The target is a bacterial DUF4440 domain-containing protein.

Target sequence: MDEFSAKIEALEHLWMRAWMQRDRNQMKALAARDFIFLLGSENPTILDRASWLEAATTRFRCTGYRFDEVYVRRHGNVAVFATRVGLEAKMGNHDWSGDSWVTDLWQKSKVRRKWKLVERVLSRPDGDEQMSAAIRSMQLWR

Starting minibinder sequence: SNPLKYLMQIAHILLALLVRSNGPITKEEIFEQFEELAERVGDPELAEELERIFDEVARRLGLTSGRWSREEFDRLGRRFLIEIYRRFRGR

Co-folded model of the target and the binder:
Amino acid sequence: MDEFSAKIEALEHLWMRAWMQRDRNQMKALAARDFIFLLGSENPTILDRASWLEAATTRFRCTGYRFDEVYVRRHGNVAVFATRVGLEAKMGNHDWSGDSWVTDLWQKSKVRRKWKLVERVLSRPDGDEQMSAAIRSMQLWR
Amino acid sequence: SNPLKYLMQIAHILLALLVRSNGPITKEEIFEQFEELAERVGDPELAEELERIFDEVARRLGLTSGRWSREEFDRLGRRFLIEIYRRFRGR
Repeated sequence: MDEFSAKIEALEHLWMRAWMQRDRNQMKALAARDFIFLLGSENPTILDRASWLEAATTRFRCTGYRFDEVYVRRHGNVAVFATRVGLEAKMGNHDWSGDSWVTDLWQKSKVRRKWKLVERVLSRPDGDEQMSAAIRSMQLWR
Repeated sequence: SNPLKYLMQIAHILLALLVRSNGPITKEEIFEQFEELAERVGDPELAEELERIFDEVARRLGLTSGRWSREEFDRLGRRFLIEIYRRFRGR
């Protein structure tokens, strides 16, 4: 594993730990202003940064995770991280533990020269409408 | 056509373009992928719908050159995905 891949994976672990600890400020610091979270299923849905921060610190709880084989690719100031993640997670009282495919996009900020998470795609092949509806209910958009 | 049905496939197309491009990403490359998706899923109106929405998002962001850096394309792509969701949710 090269030095850059190790850096991105370390940021991925910081993100997952911040989610597990419900650390809004750390997730806010790692996420770009225009961050989006995309839930991939038969009923896909999306959260903007503010909606994600609210969901991740209230109803969408992660209590454990494990990355499988990690792929990282860098193109200039953009990087892609991809893996299968095993999650211990709940959405409210709905158990959402299981394996998911995650694809994350990181971008190096011009202002602070820091890598920021700009997009997370988290997908499963199942059609868990209860999870999709619960994520939709967390949308704060006007 | 309901592009929201294909939101994940569209997101994957955008990410693949970011990964494989060696230089600026062009509107022609993007629209070619939308046309291939439409053909693959058997929805002949899908590509025109996606292309119209993409042009509208690009115009709103002042990114009308049709030739974008990875950073510009990434911003376009995220706003495009949000716009698809906003436009077609509840249909």

All structures and outcomes described here are computed rather than measured, and real binding may differ from these predictions.

## D74F/I82N

What does D74F/I82N, in the binder's fourth helix, do to the starting design?

Predicted affinity decreases. In the start, binder D74 sits near the similarly negative target E119, and binder I82 rests against target I36. The candidate removes a possible repulsion but also makes a hydrophobic contact residue polar. It has no reliable pose to separate these effects, and the start remains the running best.

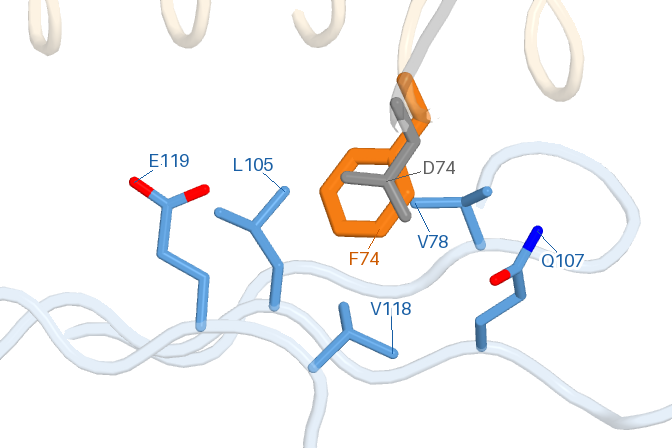
D74F near target L105, V118 and E119, with the old side chain gray, the new one orange and target residues blue. Each close-up shows one of several predicted models, with close polar atoms joined by dashes; the text follows the consensus of the predictions, so the two can differ.

## L81Y/I82V

How does L81Y/I82V, at neighbouring positions in helix 4, fare?

Predicted binding is much stronger, and this candidate becomes the running best. Both old side chains lean on target I36, whereas Y81 reaches target L38 and V82 meets target I46. Binder R78 also gains contact with target E119. Spreading over more of this hydrophobic strand surface may help, though neither mutation can be credited alone.

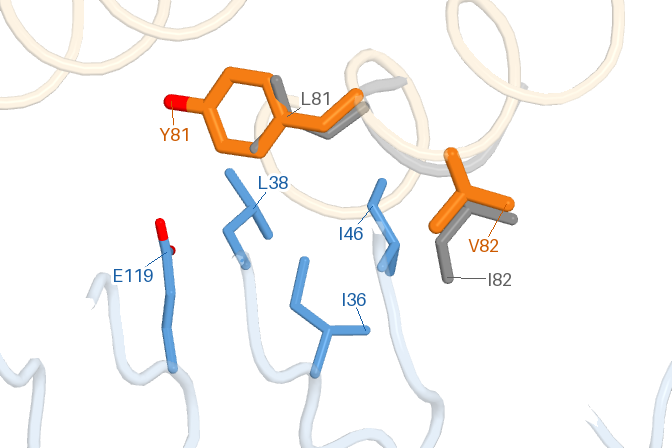
L81Y/I82V beside target I36, L38, I46 and E119.

## L7S/R78V

What happens when L7S/R78V shortens a side chain in each of helices 1 and 4?

The candidate comes out far behind in the prediction, with no dependable placement. In the running best, binder L7 touches target P44 and I46. Binder R78 forms a salt bridge and a backbone hydrogen bond with target D34 while lying against I36, V118 and E119. Serine offers less hydrophobic surface, and valine lacks arginine's charge and reach, so either could be responsible.

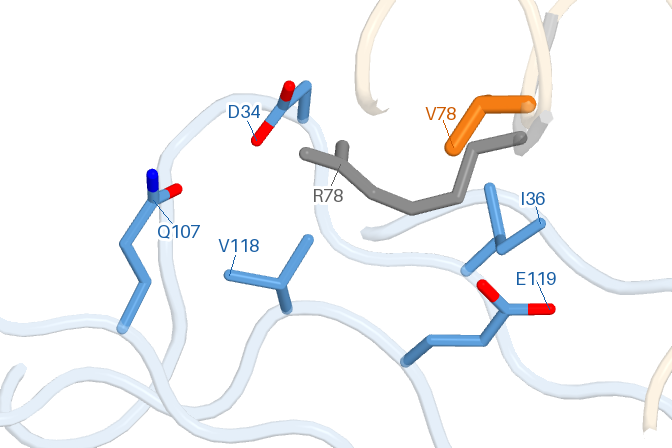
R78V among target D34, I36, V118 and E119.

## V82N

What does V82N do on its own?

Predicted affinity decreases sharply. Binder V82 contacts target I46, while the asparagine version cannot be placed with confidence. An amide probably pays a price for giving up water beside a hydrocarbon side chain that offers no hydrogen bonds. The same cost may have contributed to the D74F/I82N result.

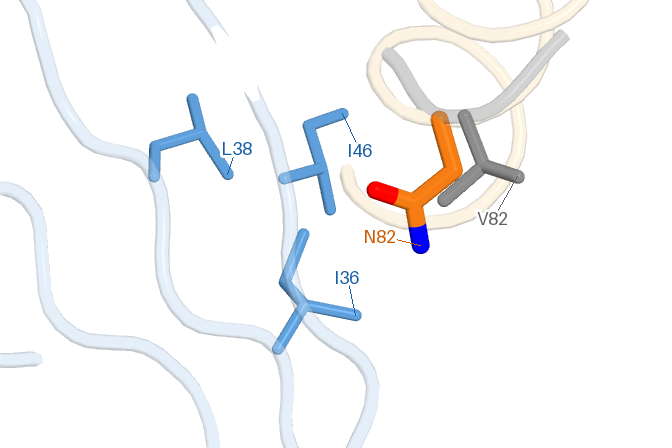
V82N, overlaid on the earlier pose, near target I36, L38 and I46.

## V19E

What follows when V19E puts an acid into helix 1?

The modelled interaction gets much weaker, and no trustworthy pose emerges. Binder V19 has a backbone hydrogen bond with target H75, which glutamate could in principle keep, so that contact does not explain the result. A longer, charged side chain may fit poorly against this target strand.

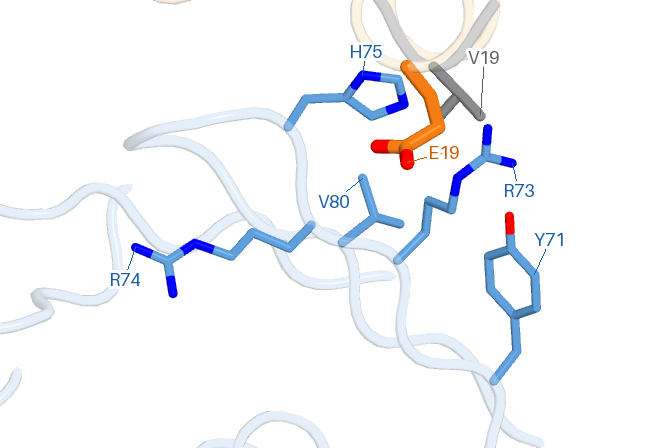
V19E, overlaid on the earlier pose, beside target Y71, R73, H75 and V80.

## L7Y/A11E

How does L7Y/A11E, which enlarges two helix 1 residues, compare with the running best?

Its predicted binding is far weaker. Binder L7 normally lies on target P44 and I46, and A11 only grazes target L38. The new contacts are uncertain. Tyrosine may be too bulky for the leucine site, or glutamate may be repelled by nearby target E119.

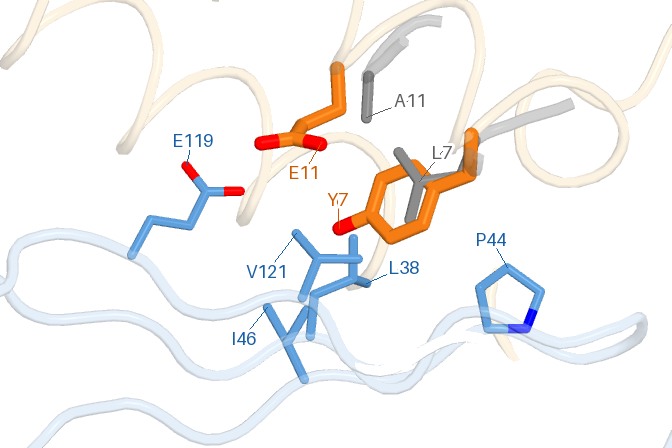
L7Y/A11E with target L38, P44, I46, E119 and V121.

## L18V/R78T

What is the effect of L18V/R78T, which brings in two beta-branched residues?

Predicted affinity decreases greatly, and the binding position is unresolved. Binder L18, in helix 1, touches target V78, which a shorter valine might miss. Threonine cannot reproduce the salt bridge from binder R78 to target D34. Both replacements also favor helices less, so several causes are plausible.

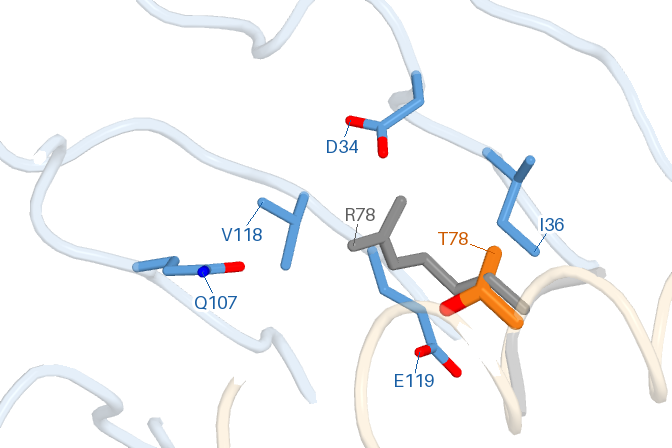
R78T, overlaid on the earlier pose, near target D34, I36 and E119.

## E71L/R86P

What about E71L/R86P, at opposite ends of helix 4?

This candidate falls far behind in the prediction and lacks a reliable pose. Binder E71 hydrogen-bonds to target N77, touches Q107 and pairs its charge with K110, while binder R86 rests on target W141. Leucine cannot make those polar bonds, and proline tends to disrupt a helix. Either could account for the loss.

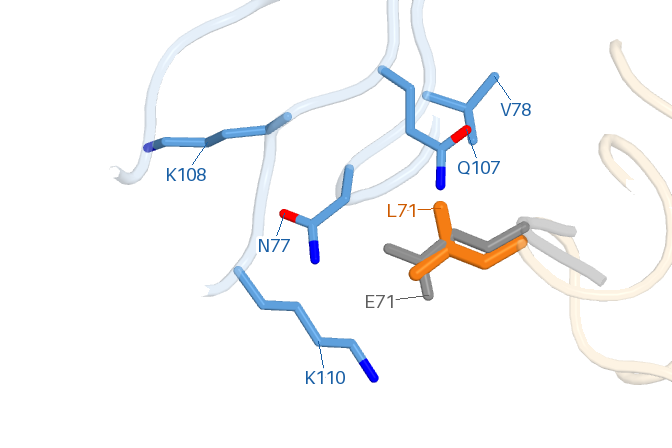
E71L, overlaid on the earlier pose, beside target N77, Q107 and K110.

## L7D/R86N

How does the binder respond to the short polar residues of L7D/R86N?

The modelled interaction becomes much weaker. Binder L7 against target P44 and I46, and binder R86 against target W141, both cover largely nonpolar surfaces. Aspartate seems ill suited to the first and asparagine may be too short for the second, although there is no dependable pose to confirm either idea.

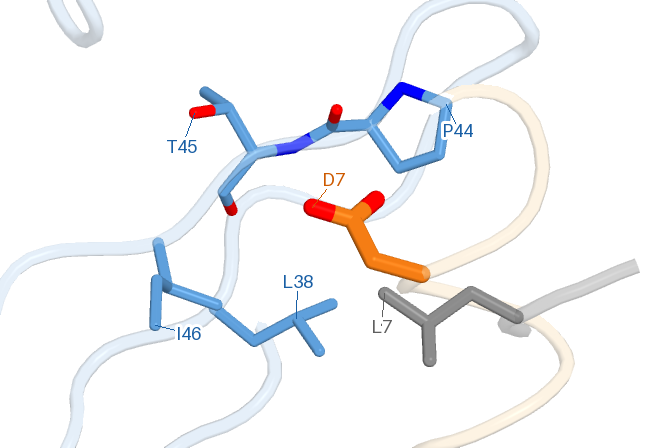
L7D near target L38, P44, T45 and I46.

## L7Y/R86Y

And if the same positions turn aromatic, with L7Y/R86Y?

Predicted binding is again far weaker, with the placement left uncertain. Tyrosine could in principle cover target P44 and I46 or stack on target W141, but its rigid ring differs in shape from both leucine and arginine. Shape may therefore matter at one or both sites.

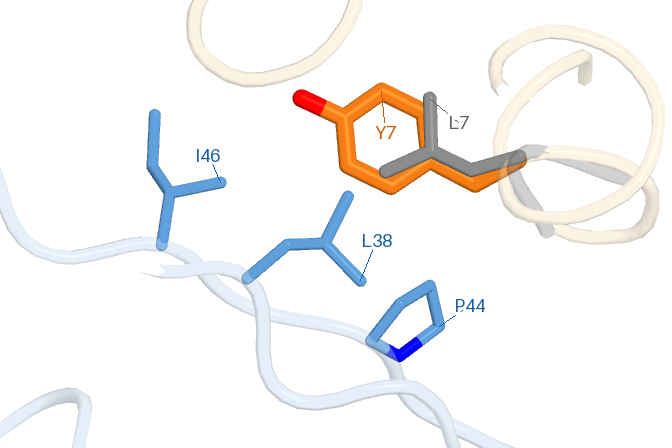
L7Y beside target L38, P44 and I46.

## R78M/R89L

What comes of replacing two arginines with hydrophobic residues in R78M/R89L?

Predicted affinity decreases steeply, and the binder finds no convincing position. Its R89, in the loop after helix 4, only brushes target Q139, W141 and R142, whereas R78 is closely engaged. Methionine keeps a long flexible chain but cannot form the salt bridge to target D34. That is a likely cause, though R89L may contribute.

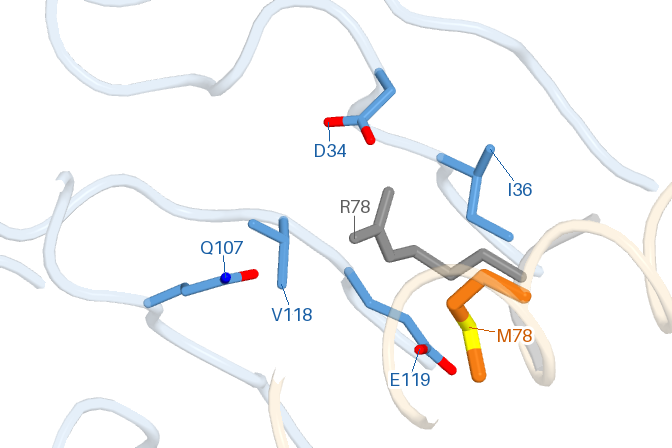
R78M, overlaid on the earlier pose, among target D34, I36, V118 and E119.

## D74W/R78L

Where does D74W/R78L, on successive turns of helix 4, leave the design?

It comes out far behind in the prediction. Binder W74 replaces an acid near target E119 and contacts target L105, V118 and E119. Binder L78 keeps only target I36, losing the bonds to D34. Elsewhere, binder L7 and M8 gain target L38, but E71 loses its packing on target Q107 and Y85 leaves target T45. The added hydrophobic contact apparently cannot make up for these losses.

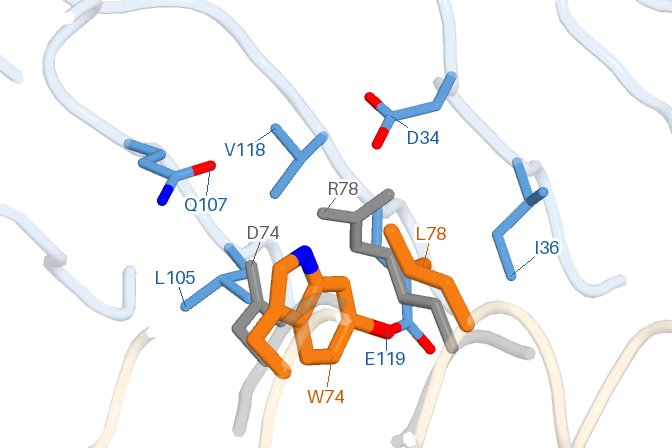
D74W/R78L with target D34, I36, L105, V118 and E119.

## R78A/Y81I

What does trimming two helix 4 side chains with R78A/Y81I do?

Predicted binding gets much weaker, and the new contacts cannot be assigned. Alanine removes nearly all of the side chain that spans target D34, I36, V118 and E119, while isoleucine replaces the ring touching target L38. Every R78 replacement so far does poorly, which suggests the arginine matters, although each comes with another mutation.

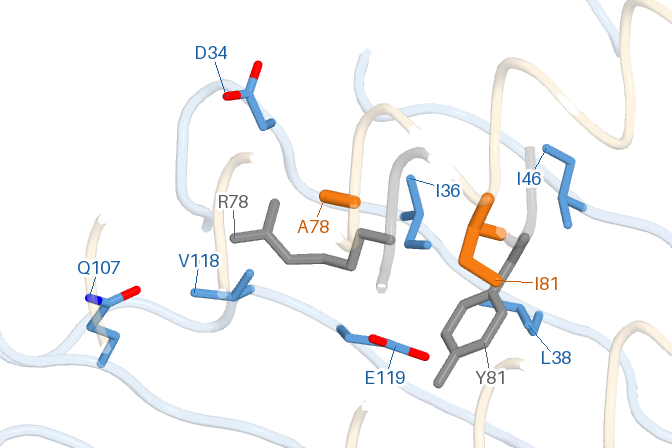
R78A/Y81I near target D34, I36, L38 and E119.

## A11F

What happens when A11F places an aromatic ring in helix 1?

Predicted affinity increases greatly, making this the running best. Where alanine scarcely reaches target L38, phenylalanine lies against target T103 and V121. Binder V19 also gains packing against target H75, while Y81 loses target L38. This single mutation earns the credit, probably because the ring fills space over the target's strands that alanine leaves empty.

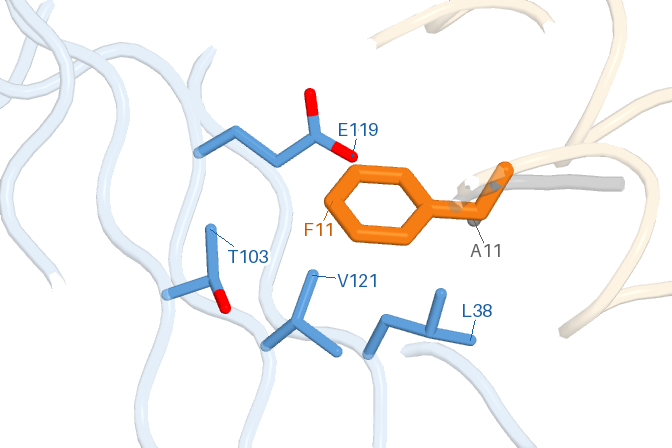
A11F among target L38, T103, E119 and V121.

## F11L

How does leucine compare at that position, in F11L?

The modelled interaction is much weaker. The contacts of binder F11 with target T103 and V121 give way to an uncertain pose. Hydrophobic character alone seems insufficient here, and branched leucine may lack the reach or flat face that lets the ring fit.

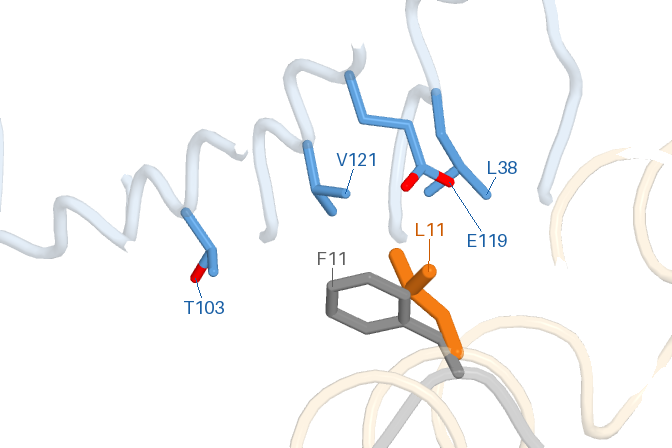
F11L beside target L38, T103, E119 and V121.

## R70A/D74S

What results when R70A/D74S removes two charges early in helix 4?

The candidate comes out ahead in the prediction and becomes the running best. Binder A70 keeps the arginine's contact with target H75 and adds V78. Binder S74 only skims the target, but no longer holds a negative charge near target E119. In helix 1, L15 gains target T103, and L18 shifts from target V78 to H75, against which binder V19 stops packing. Less repulsion and a closer fit may both help, but their shares are unknown.

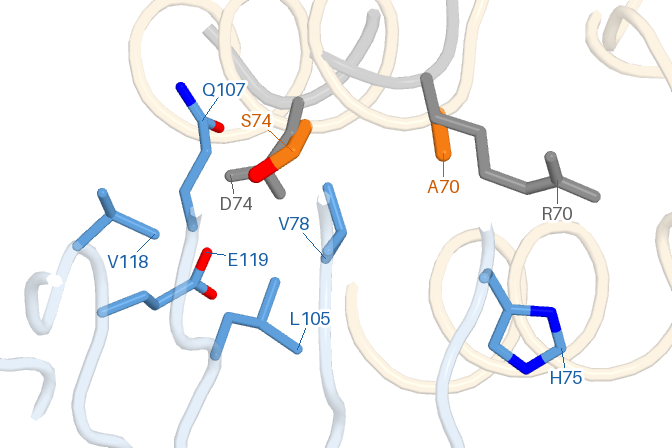
R70A/D74S with target H75, V78, L105 and E119.

## F11H

What does a polar ring do in helix 1, with F11H?

Predicted affinity is about unchanged, so the running best keeps F11. Histidine retains target V121, gives up T103 and hydrogen-bonds to E119. Binder S21 and N22 also gain hydrogen bonds with target R73, and binder L18 reaches target V80. These additions may offset the lost packing. Together with F11L, this suggests that a flat ring matters more here than hydrophobicity.

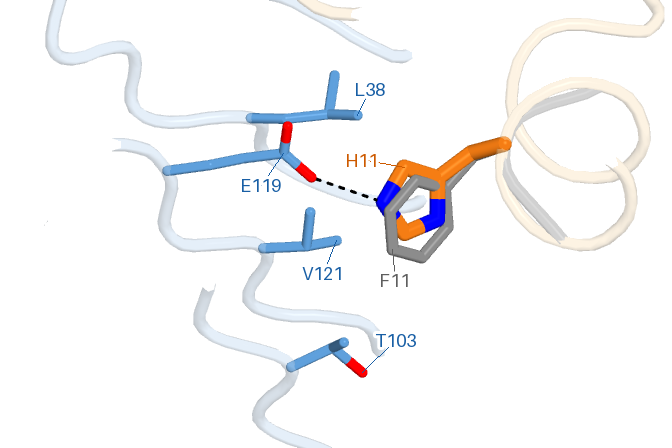
F11H near target L38, T103, E119 and V121.

## L18R/Y85R

How does L18R/Y85R, with a new arginine in each of helices 1 and 4, perform?

Predicted binding is far weaker, and neither mutation is kept. Binder R18 still touches target L105 and forms a salt bridge with E119, but loses leucine's packing and backbone hydrogen bond with target H75. Binder R85 retains target I46, W141 and a hydrogen bond to Q139, but loses tyrosine's packing on Q139 and all contact with T45. Binder Y81 gains target I36 as V82 loses target I46. The new salt bridge seems not to repay the disturbed fit.

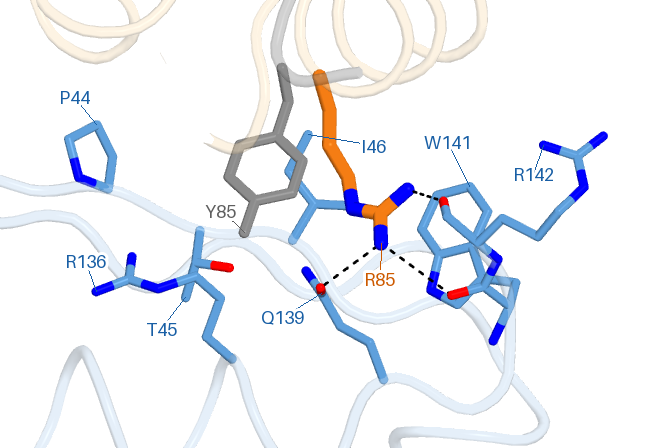
Y85R beside target T45, I46, Q139 and W141.

## The overall best

Which candidate leads the predictions overall?

It is the one carrying A11F/R70A/D74S/L81Y/I82V, with much stronger predicted binding than the start and a confidently modelled interface.

Final sequence: SNPLKYLMQIFHILLALLVRSNGPITKEEIFEQFEELAERVGDPELAEELERIFDEVARRLGLTSGRWSAEEFSRLGRRFYVEIYRRFRGR

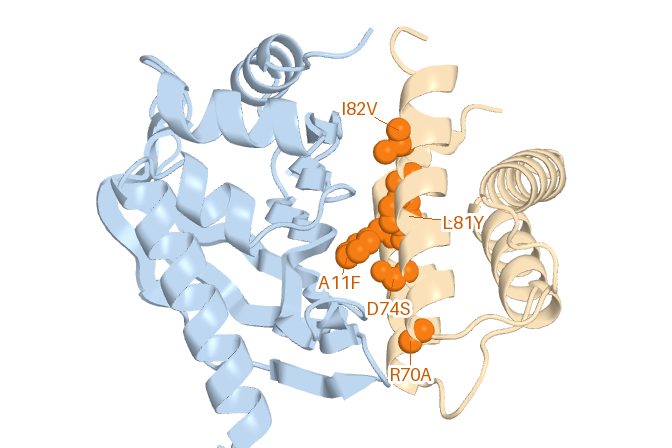
The whole final complex, with the target pale blue, the binder pale orange and side chains that differ from the start as orange spheres.

## What this target wants

What do the predictions favor in a binder?

They favor two helices that cover the target's hydrophobic strands, with polar bonds around them. In binder helix 1, the clearest preference is a flat ring at position 11, phenylalanine or histidine, against target V121. Binder L7, M8, L15 and L18 supply the surrounding nonpolar contact.

In helix 4, they favor arginine at 78 to pair with target D34, a compact hydrophobic residue at 82 against target I46, and tyrosine at 85 to hydrogen-bond with target T45 and Q139. Binder E71 bonds to target Q107, and binder R86 rests on target W141. Small uncharged residues suit 70 and 74 as a pair. Y81 is carried along without a clear final contact.

The predictions argue most directly against leucine at binder position 11, glutamate at 19 and asparagine at 82. Replacing L7, L18, E71, R78, Y85 or R86 also looks risky, though that evidence comes only from paired mutations.